Reshaping a nanobody against a glutaredoxin domain protein

The target was a glutaredoxin domain-containing protein from Microthrixaceae: MSDHHPPHAEAQSQDPAEVDDTERFVEFYWRPGCPFCMSLKHGLARAGIEMLPFNIWDDQRAADTVRSAAGGNETVPTVGFGGDFLVNPRPAEVLNLIATHDPEWAAELLGAETSKRRWFKRG

The starting binder was a nanobody: QVQLVETGGGLVQAGGSLRLSCAASGSTFSNYNMGWFRQAPGKEREFVATIRPRDGKTYYADSVKGRFTISRDNGKNMVYLQMHSLKPEDTAIYYCAAGPPGRRFTVGSVDYWGQGTQVTVSS

A model of the two together, with the target as the first chain:
Amino acid sequence: MSDHHPPHAEAQSQDPAEVDDTERFVEFYWRPGCPFCMSLKHGLARAGIEMLPFNIWDDQRAADTVRSAAGGNETVPTVGFGGDFLVNPRPAEVLNLIATHDPEWAAELLGAETSKRRWFKRG
Amino acid sequence: QVQLVETGGGLVQAGGSLRLSCAASGSTFSNYNMGWFRQAPGKEREFVATIRPRDGKTYYADSVKGRFTISRDNGKNMVYLQMHSLKPEDTAIYYCAAGPPGRRFTVGSVDYWGQGTQVTVSS
Repeated sequence: MSDHHPPHAEAQSQDPAEVDDTERFVEFYWRPGCPFCMSLKHGLARAGIEMLPFNIWDDQRAADTVRSAAGGNETVPTVGFGGDFLVNPRPAEVLNLIATHDPEWAAELLGAETSKRRWFKRG
Repeated sequence: QVQLVETGGGLVQAGGSLRLSCAASGSTFSNYNMGWFRQAPGKEREFVATIRPRDGKTYYADSVKGRFTISRDNGKNMVYLQMHSLKPEDTAIYYCAAGPPGRRFTVGSVDYWGQGTQVTVSS
């Protein structure tokens, strides 16, 4: 019950630099029966953006995360990357969020799209 | 919701081995950073090991590198900590932990904790 330890003491537990490595996926917060969630999921997949889904109806901490990001509401879809969140974003906005935290990954995603456009333009 | 239950703790002689298991319940376990922390009497809880949800990359505290191996089986919702060459200073309560991906795996970032299992290494 008494979790009031000094924040500095608890925050100073071991955190090796290697634990901070970023994986190349976005956090995808959703719920069953959400049409906007399905639309965004498909848009991210078409953009080649991998996602890990978090069903907020089955995961209280995931729901808490969305409420913090959405100003107290459980608004989905919500996308997280690098500790930042976008509420009900378009895929282009998600790509911009990726670019903020992993510019190399964003460049790879854009490079693939540019190559496809150049090919189709010539065709 | 997500619940974590550790088993496999016990008494072992220095130089011995133990395997800790963590059973996770609830949806989306496979999407979390999973790991282990430990707490010796009178000391702060410290990081031991973590394994990423997507690529399975692992990270270890320097004090356990080469002796401990973390693994996960997402099909069974299990996380394991194989411990070899145990030392008296490894004596602690070991906690299974789950935290959101893409973030540092620290005491402050963990979303779900197990109740802990005691490991005692006698000289």

The site combined a hydrophobic patch, target F25, L52 and F54, with acidic residues including E23, E27, E50 and D59, and a helix carrying R61. All three of the nanobody's binding loops, CDR1 to CDR3, reached it. Numbering is sequential along each chain and follows no antibody scheme. None of these nanobodies was made or assayed; structures and outcomes alike are predictions. Every substitution was in the binder, and each mutant was compared with the parent sequence, meaning the best design up to that point.

The first mutant combined R52→S in CDR2 with R103→Y and F105→I in CDR3. R52 and R103 had formed salt bridges with target E23 and E27 respectively, while F105 grazed target D15. It was predicted to bind much worse and could not be placed reliably on the target. Removing positive charges that faced an acidic surface was a plausible cause.

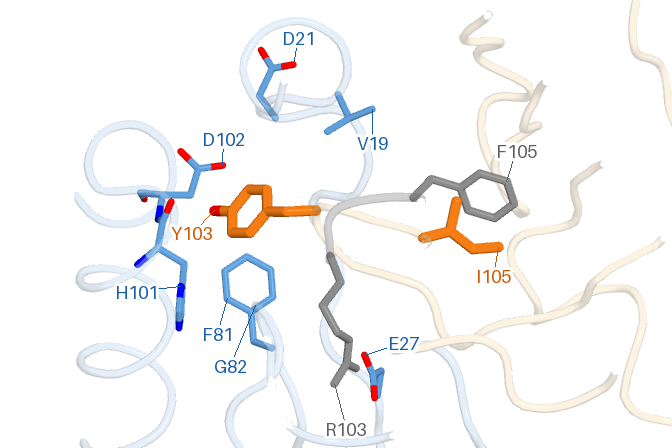
R103→Y and F105→I near target V19, D21, E27 and F81, with old side chains gray, new ones orange and target residues blue. In every panel, a dashed line is a polar contact in that particular model; the description keeps to bonds found in a majority of the models.

R103→H, on its own, changed the partner of target E27. The modelled interaction got weaker. The binder shifted, and the histidine only brushed target E27, G83 and F85. Shorter than arginine and mostly uncharged, it probably gave too little in return for the salt bridge.

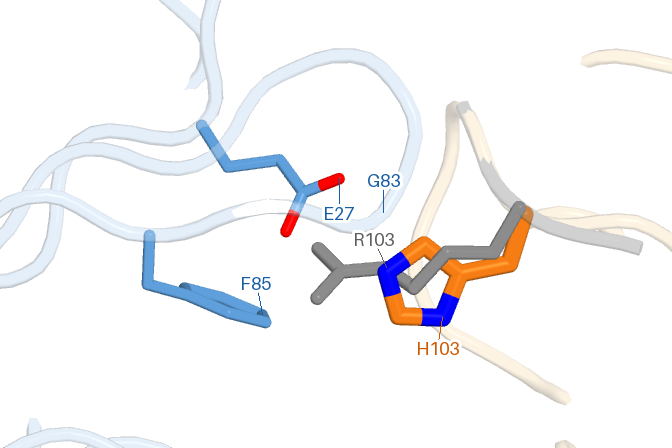
R103→H beside target E27, G83 and F85, with the old binder superimposed on the new pose.

P100→R replaced a CDR3 proline that had no consistent contact with the target. The calculation favored it, and it entered the parent sequence. The arginine hydrogen-bonded to target Y29 and T65 and lay against target F54, suggesting that a long side chain with a polar tip reached surface that proline could not. The binder also moved, and its D111 traded a salt bridge with target R61 for a backbone hydrogen bond.

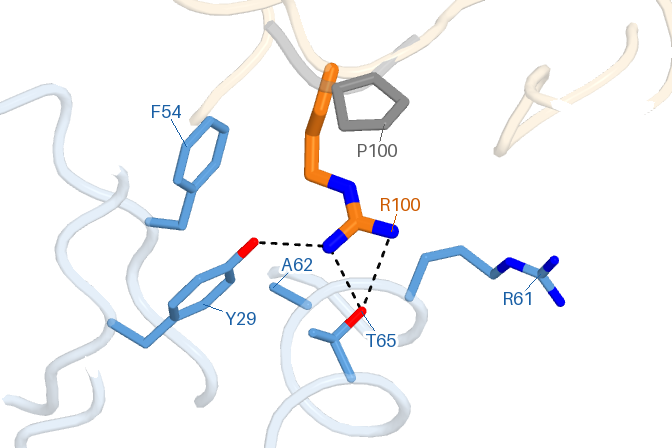
P100→R among target Y29, F54, R61, A62 and T65.

Next came T28→G and Y32→S in CDR1, with R52→F and, in CDR3, Y112→L. T28, Y32 and Y112 had all hydrogen-bonded to target D59. Y32 also touched target F54, Y112 held the backbone of target Q60 and R61, and R52 paired with target E23. This mutant was expected to be a much weaker binder, and its position was uncertain. Neither glycine nor leucine has a hydroxyl, and serine has little reach, so the network around D59 may have come apart.

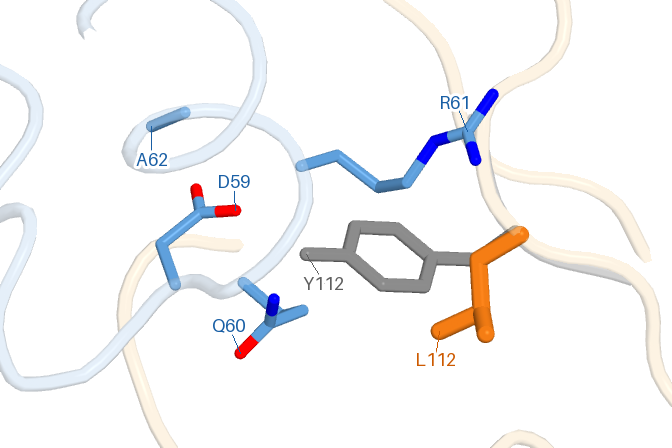
Y112→L near target D59, Q60, R61 and A62, with the mutant superimposed on the parent's pose.

Another mutant carried Y32→R, R100→Y and D111→S. Y32 had contacted target F54 and D59, R100 had reached target Y29, F54 and T65, and D111 had rested on target R61. The calculation strongly disfavored the set and gave no dependable arrangement. Exchanging both side chains beside F54 may have spoiled the fit there, although no single substitution could be blamed.

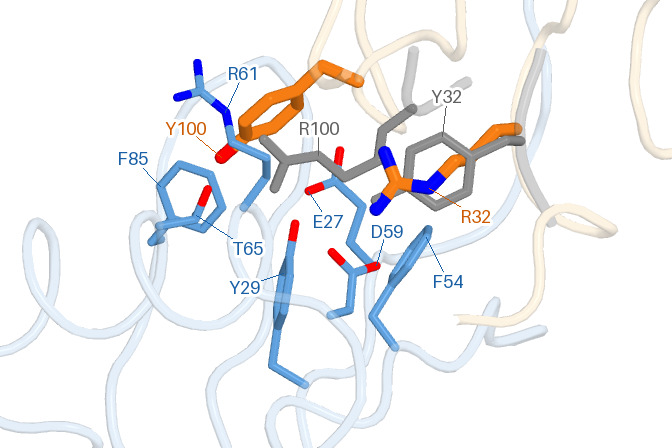
R100→Y and Y32→R, overlaid on the parent's pose, near target Y29, F54, D59 and T65.

Y32→V, R104→V and D111→E altered the tyrosine at target F54 and D59, a CDR3 arginine paired with target D15, and the aspartate against target R61. Predicted binding was much worse. E111 kept the aspartate's contacts, but V104 had no stable partner, and V32 only skimmed F54 and made no hydrogen bond. The valines therefore seemed the likelier cause.

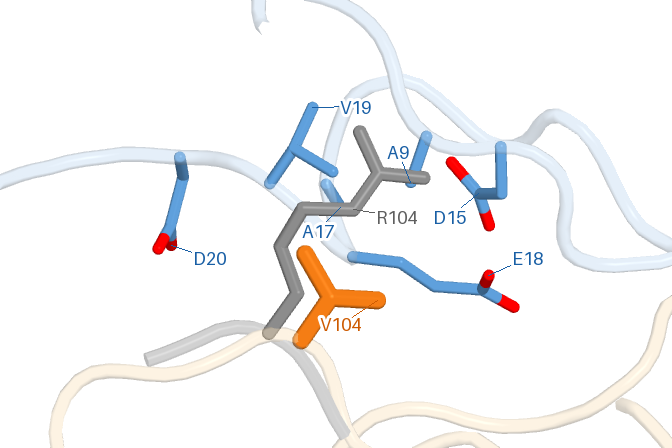
R104→V with target D15, A17, E18, V19 and D20.

N31→I, R54→D and F105→M placed a substitution in each loop. N31 had lain against target L52 and F54 and bonded to the backbone of target P53. R54 had touched target F25 and paired with target E50, while F105 grazed target P16 and V19. The modelled interaction became much weaker, with no trustworthy placement. Aspartate would be expected to repel E50, and an isoleucine side chain cannot supply asparagine's hydrogen bond.

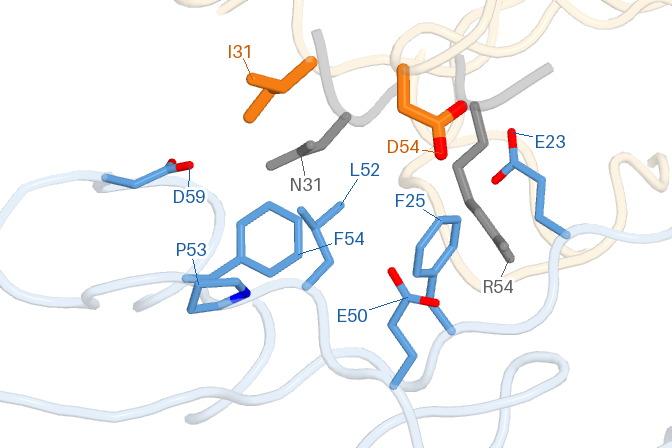
N31→I and R54→D near target F25, E50, L52, P53 and F54.

R103→H was then tried in the parent sequence containing R100, where R103 still formed its salt bridge with target E27. The substitution was predicted to be harmful. In a shifted pose, histidine did hydrogen-bond to E27, which suggested that a neutral bond here was worth less than the charged pair.

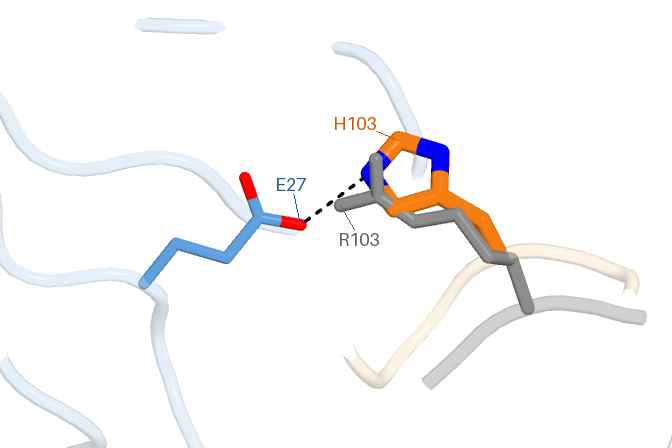
R103→H beside target E27.

The following mutant joined T28→M and N33→T in CDR1 to G108→E in CDR3. Only T28 had a regular contact, its hydrogen bond to target D59. This design was predicted to bind better, and all three substitutions were carried forward. M28 leaned against D59 without a hydrogen bond, while T33 and E108 made no lasting contact. These contacts did not explain the gain.

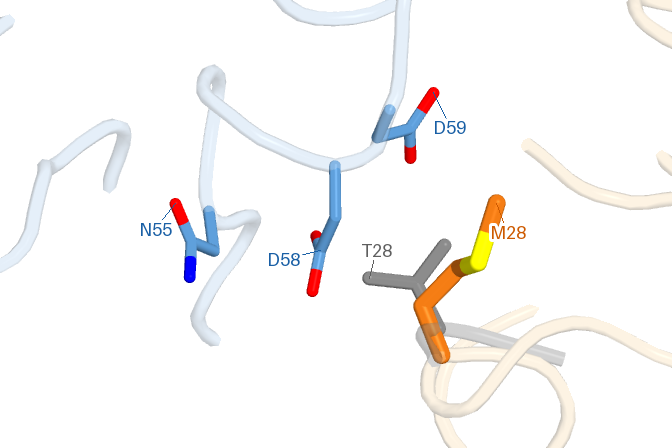
T28→M near target N55, D58 and D59.

M28→T and R100→P restored two starting residues, alongside P101→G and R103→G in CDR3. On the target, M28 had touched D59, R100 had engaged Y29, F54 and T65, P101 had covered F25 and L52, and R103 had paired with E27. The combination was strongly disfavored, and no clear binding geometry emerged. The glycines removed side-chain contacts and probably made the loop more flexible, raising the cost of holding it in place.

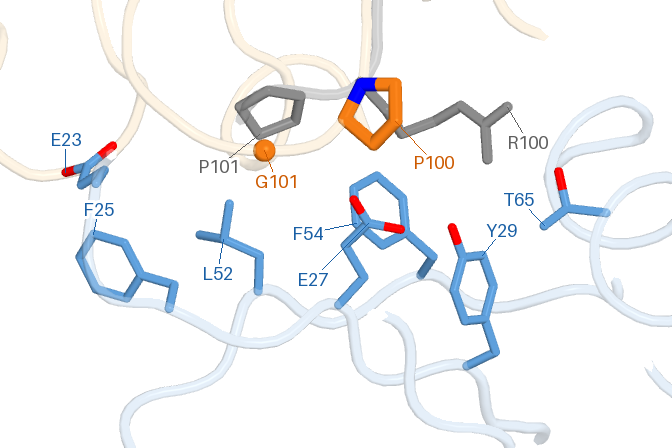
R100→P and P101→G among target F25, E27, Y29, L52, F54 and T65.

N31→D, D55→V, R100→W and R104→K came together. N31 had sat on target L52, P53 and F54, and D55 in CDR2 near the like charge of target E23. R100 had bonded to target Y29 and T65, while R104 by now only brushed target E18. A much weaker binder was expected, and its placement was unresolved. Any relief from removing D55 may have been outweighed by a new acid at position 31 or a bulky ring at 100.

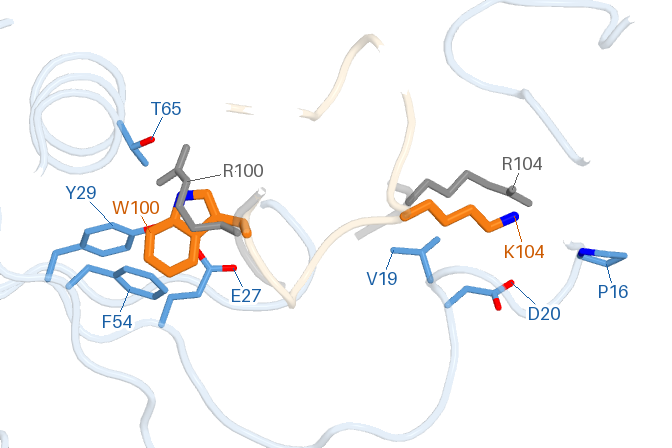
R100→W and R104→K, overlaid on the parent's pose, near target V19, E27, Y29, F54 and T65.

Y32→I was combined with the CDR2 substitutions T50→Y, R52→F and R54→S. Y32 had contacted target F54 and D59, and T50 had no regular partner. R52 had formed salt bridges with target D21 and E23, and R54 with target E50 while lying across target F25 and L52. The mutant was predicted to bind much worse and had no convincing pose. Losing the arginines' charge and the tyrosine's hydrogen bond offered a likely explanation.

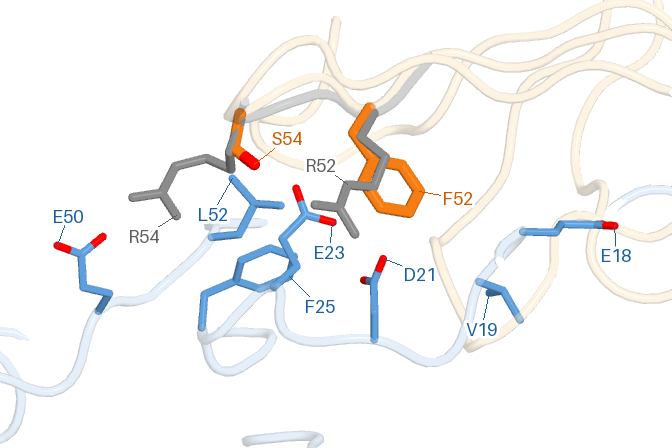
R52→F and R54→S, overlaid on the parent's pose, near target D21, E23, F25, E50 and L52.

D111→N neutralized the residue that touched target R61 and bonded to it through the binder's backbone. The modelled interaction weakened. Asparagine preserved those contacts, but the binder moved and its R100 lost hold of target Y29 and F54. The cost may thus have arisen away from the substituted position.

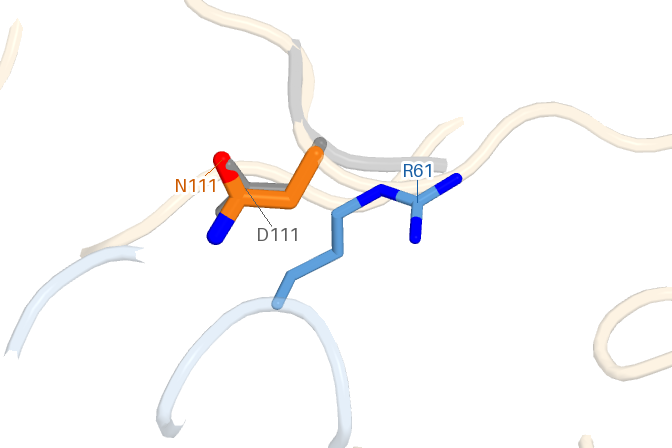
D111→N beside target R61.

D55→R reversed the charge of the aspartate near target E23. It was predicted to be harmless but no real help, so the parent sequence was kept. R55 formed a salt bridge with target E50, while in the shifted pose binder K57 lost its bridge to target D21 and binder R54 left target F25. Gains and losses apparently cancelled.

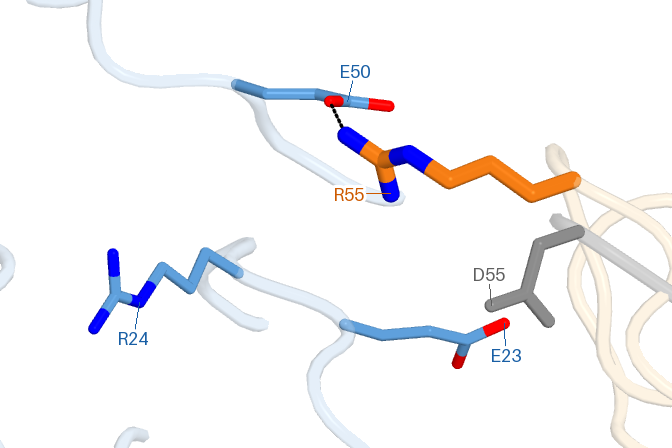
D55→R with target E23, R24 and E50.

R103→H was also made alone in this parent sequence, again replacing the partner of target E27. The calculation disfavored it. The pose changed and histidine made only glancing contact with target E27 and G83, consistent with a salt bridge lost without adequate compensation.

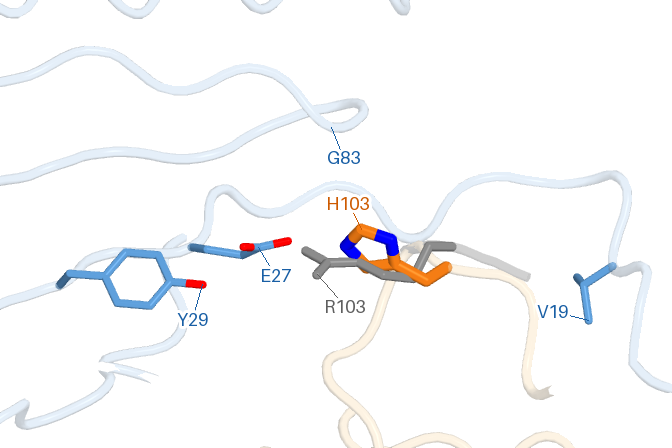
R103→H near target V19, E27, Y29 and G83.

D55→R, R103→H, R104→N and D111→N were then combined. D55 had been near target E23, R103 paired with target E27, R104 lightly touching target E18, and D111 against target R61. The modelled interaction got stronger, and this mutant became the parent sequence. The binder repositioned, with R55 bridging to target E50 and lying along target E23 and F25, and binder P53 settling onto target F25 and L52. H103 nestled against target G82 and G83, N111 kept the aspartate's contacts, and N104 had no fixed partner. Three of these substitutions had been neutral or harmful singly, so the new pose may have let them work together. R104→N was never tried alone, leaving its share unknown.

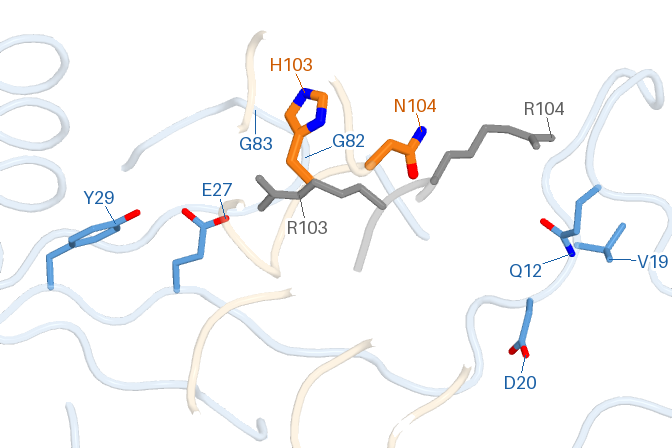
R104→N and R103→H near target Q12, D20, E27, G82 and G83.

R52→K, R55→K, P101→L and Y112→D followed. R52 had bonded to the backbone of target E23, and R55 had paired with target E50. P101 had rested on target E27, L52 and F54, and Y112 had bonded to target D59, Q60 and R61. The set was predicted to be very harmful, leaving no reliable pose. Aspartate would face the like charge of D59, and leucine would release proline's constraint on the loop; either might have contributed, as might the lysines.

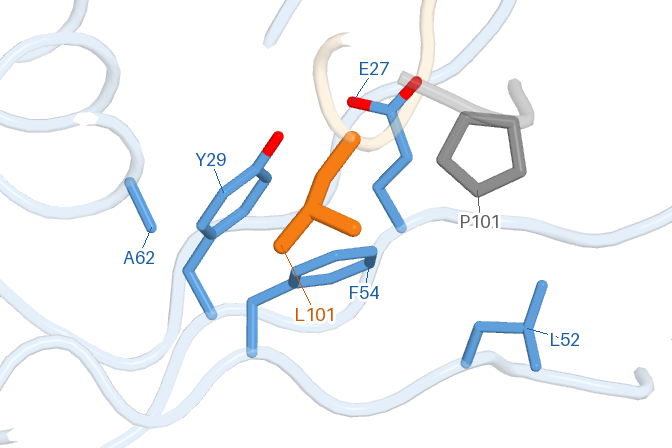
P101→L, overlaid on the parent's pose, among target E27, Y29, L52, F54 and A62.

The best design carried T28→M, N33→T, D55→R, P100→R, R103→H, R104→N, G108→E and D111→N. Its interface was modelled with confidence, and it was predicted to bind far better than the starting nanobody.

Its sequence was: QVQLVETGGGLVQAGGSLRLSCAASGSMFSNYTMGWFRQAPGKEREFVATIRPRRGKTYYADSVKGRFTISRDNGKNMVYLQMHSLKPEDTAIYYCAAGRPGHNFTVESVNYWGQGTQVTVSS

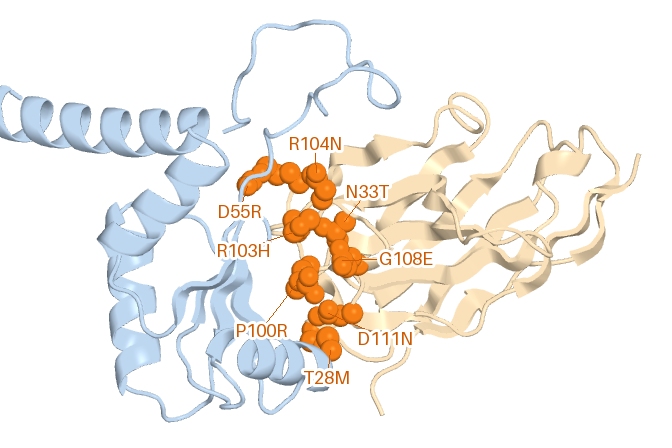
The whole final complex, with the target pale blue, the binder pale orange and side chains that differ from the start shown as orange spheres.

Overall, the predictions favored a binder that covered target F25, L52 and F54 while offering positive charges and hydrogen bonds to the surrounding acids. In CDR2, that meant arginines at 52, 54 and 55 facing target E23 and E50, with binder P53 on the hydrophobic patch. Elsewhere, the best design kept asparagine at 31, proline at 101, and tyrosines at 32 and 112 bonded to target D59. Every mutant that replaced one of those four was strongly disfavored, though always with other substitutions present. Arginine at 100 was the only substitution predicted to help on its own, although it ended up against target E27, away from its earlier partners.

The predictions argued against stripping arginines from CDR2, introducing acids at binder positions 31, 54 or 112, and loosening CDR3 with glycines, all on the evidence of combined substitutions. Histidine at 103 and asparagine at 111 were disfavored singly, and were favored only together with R55 and N104.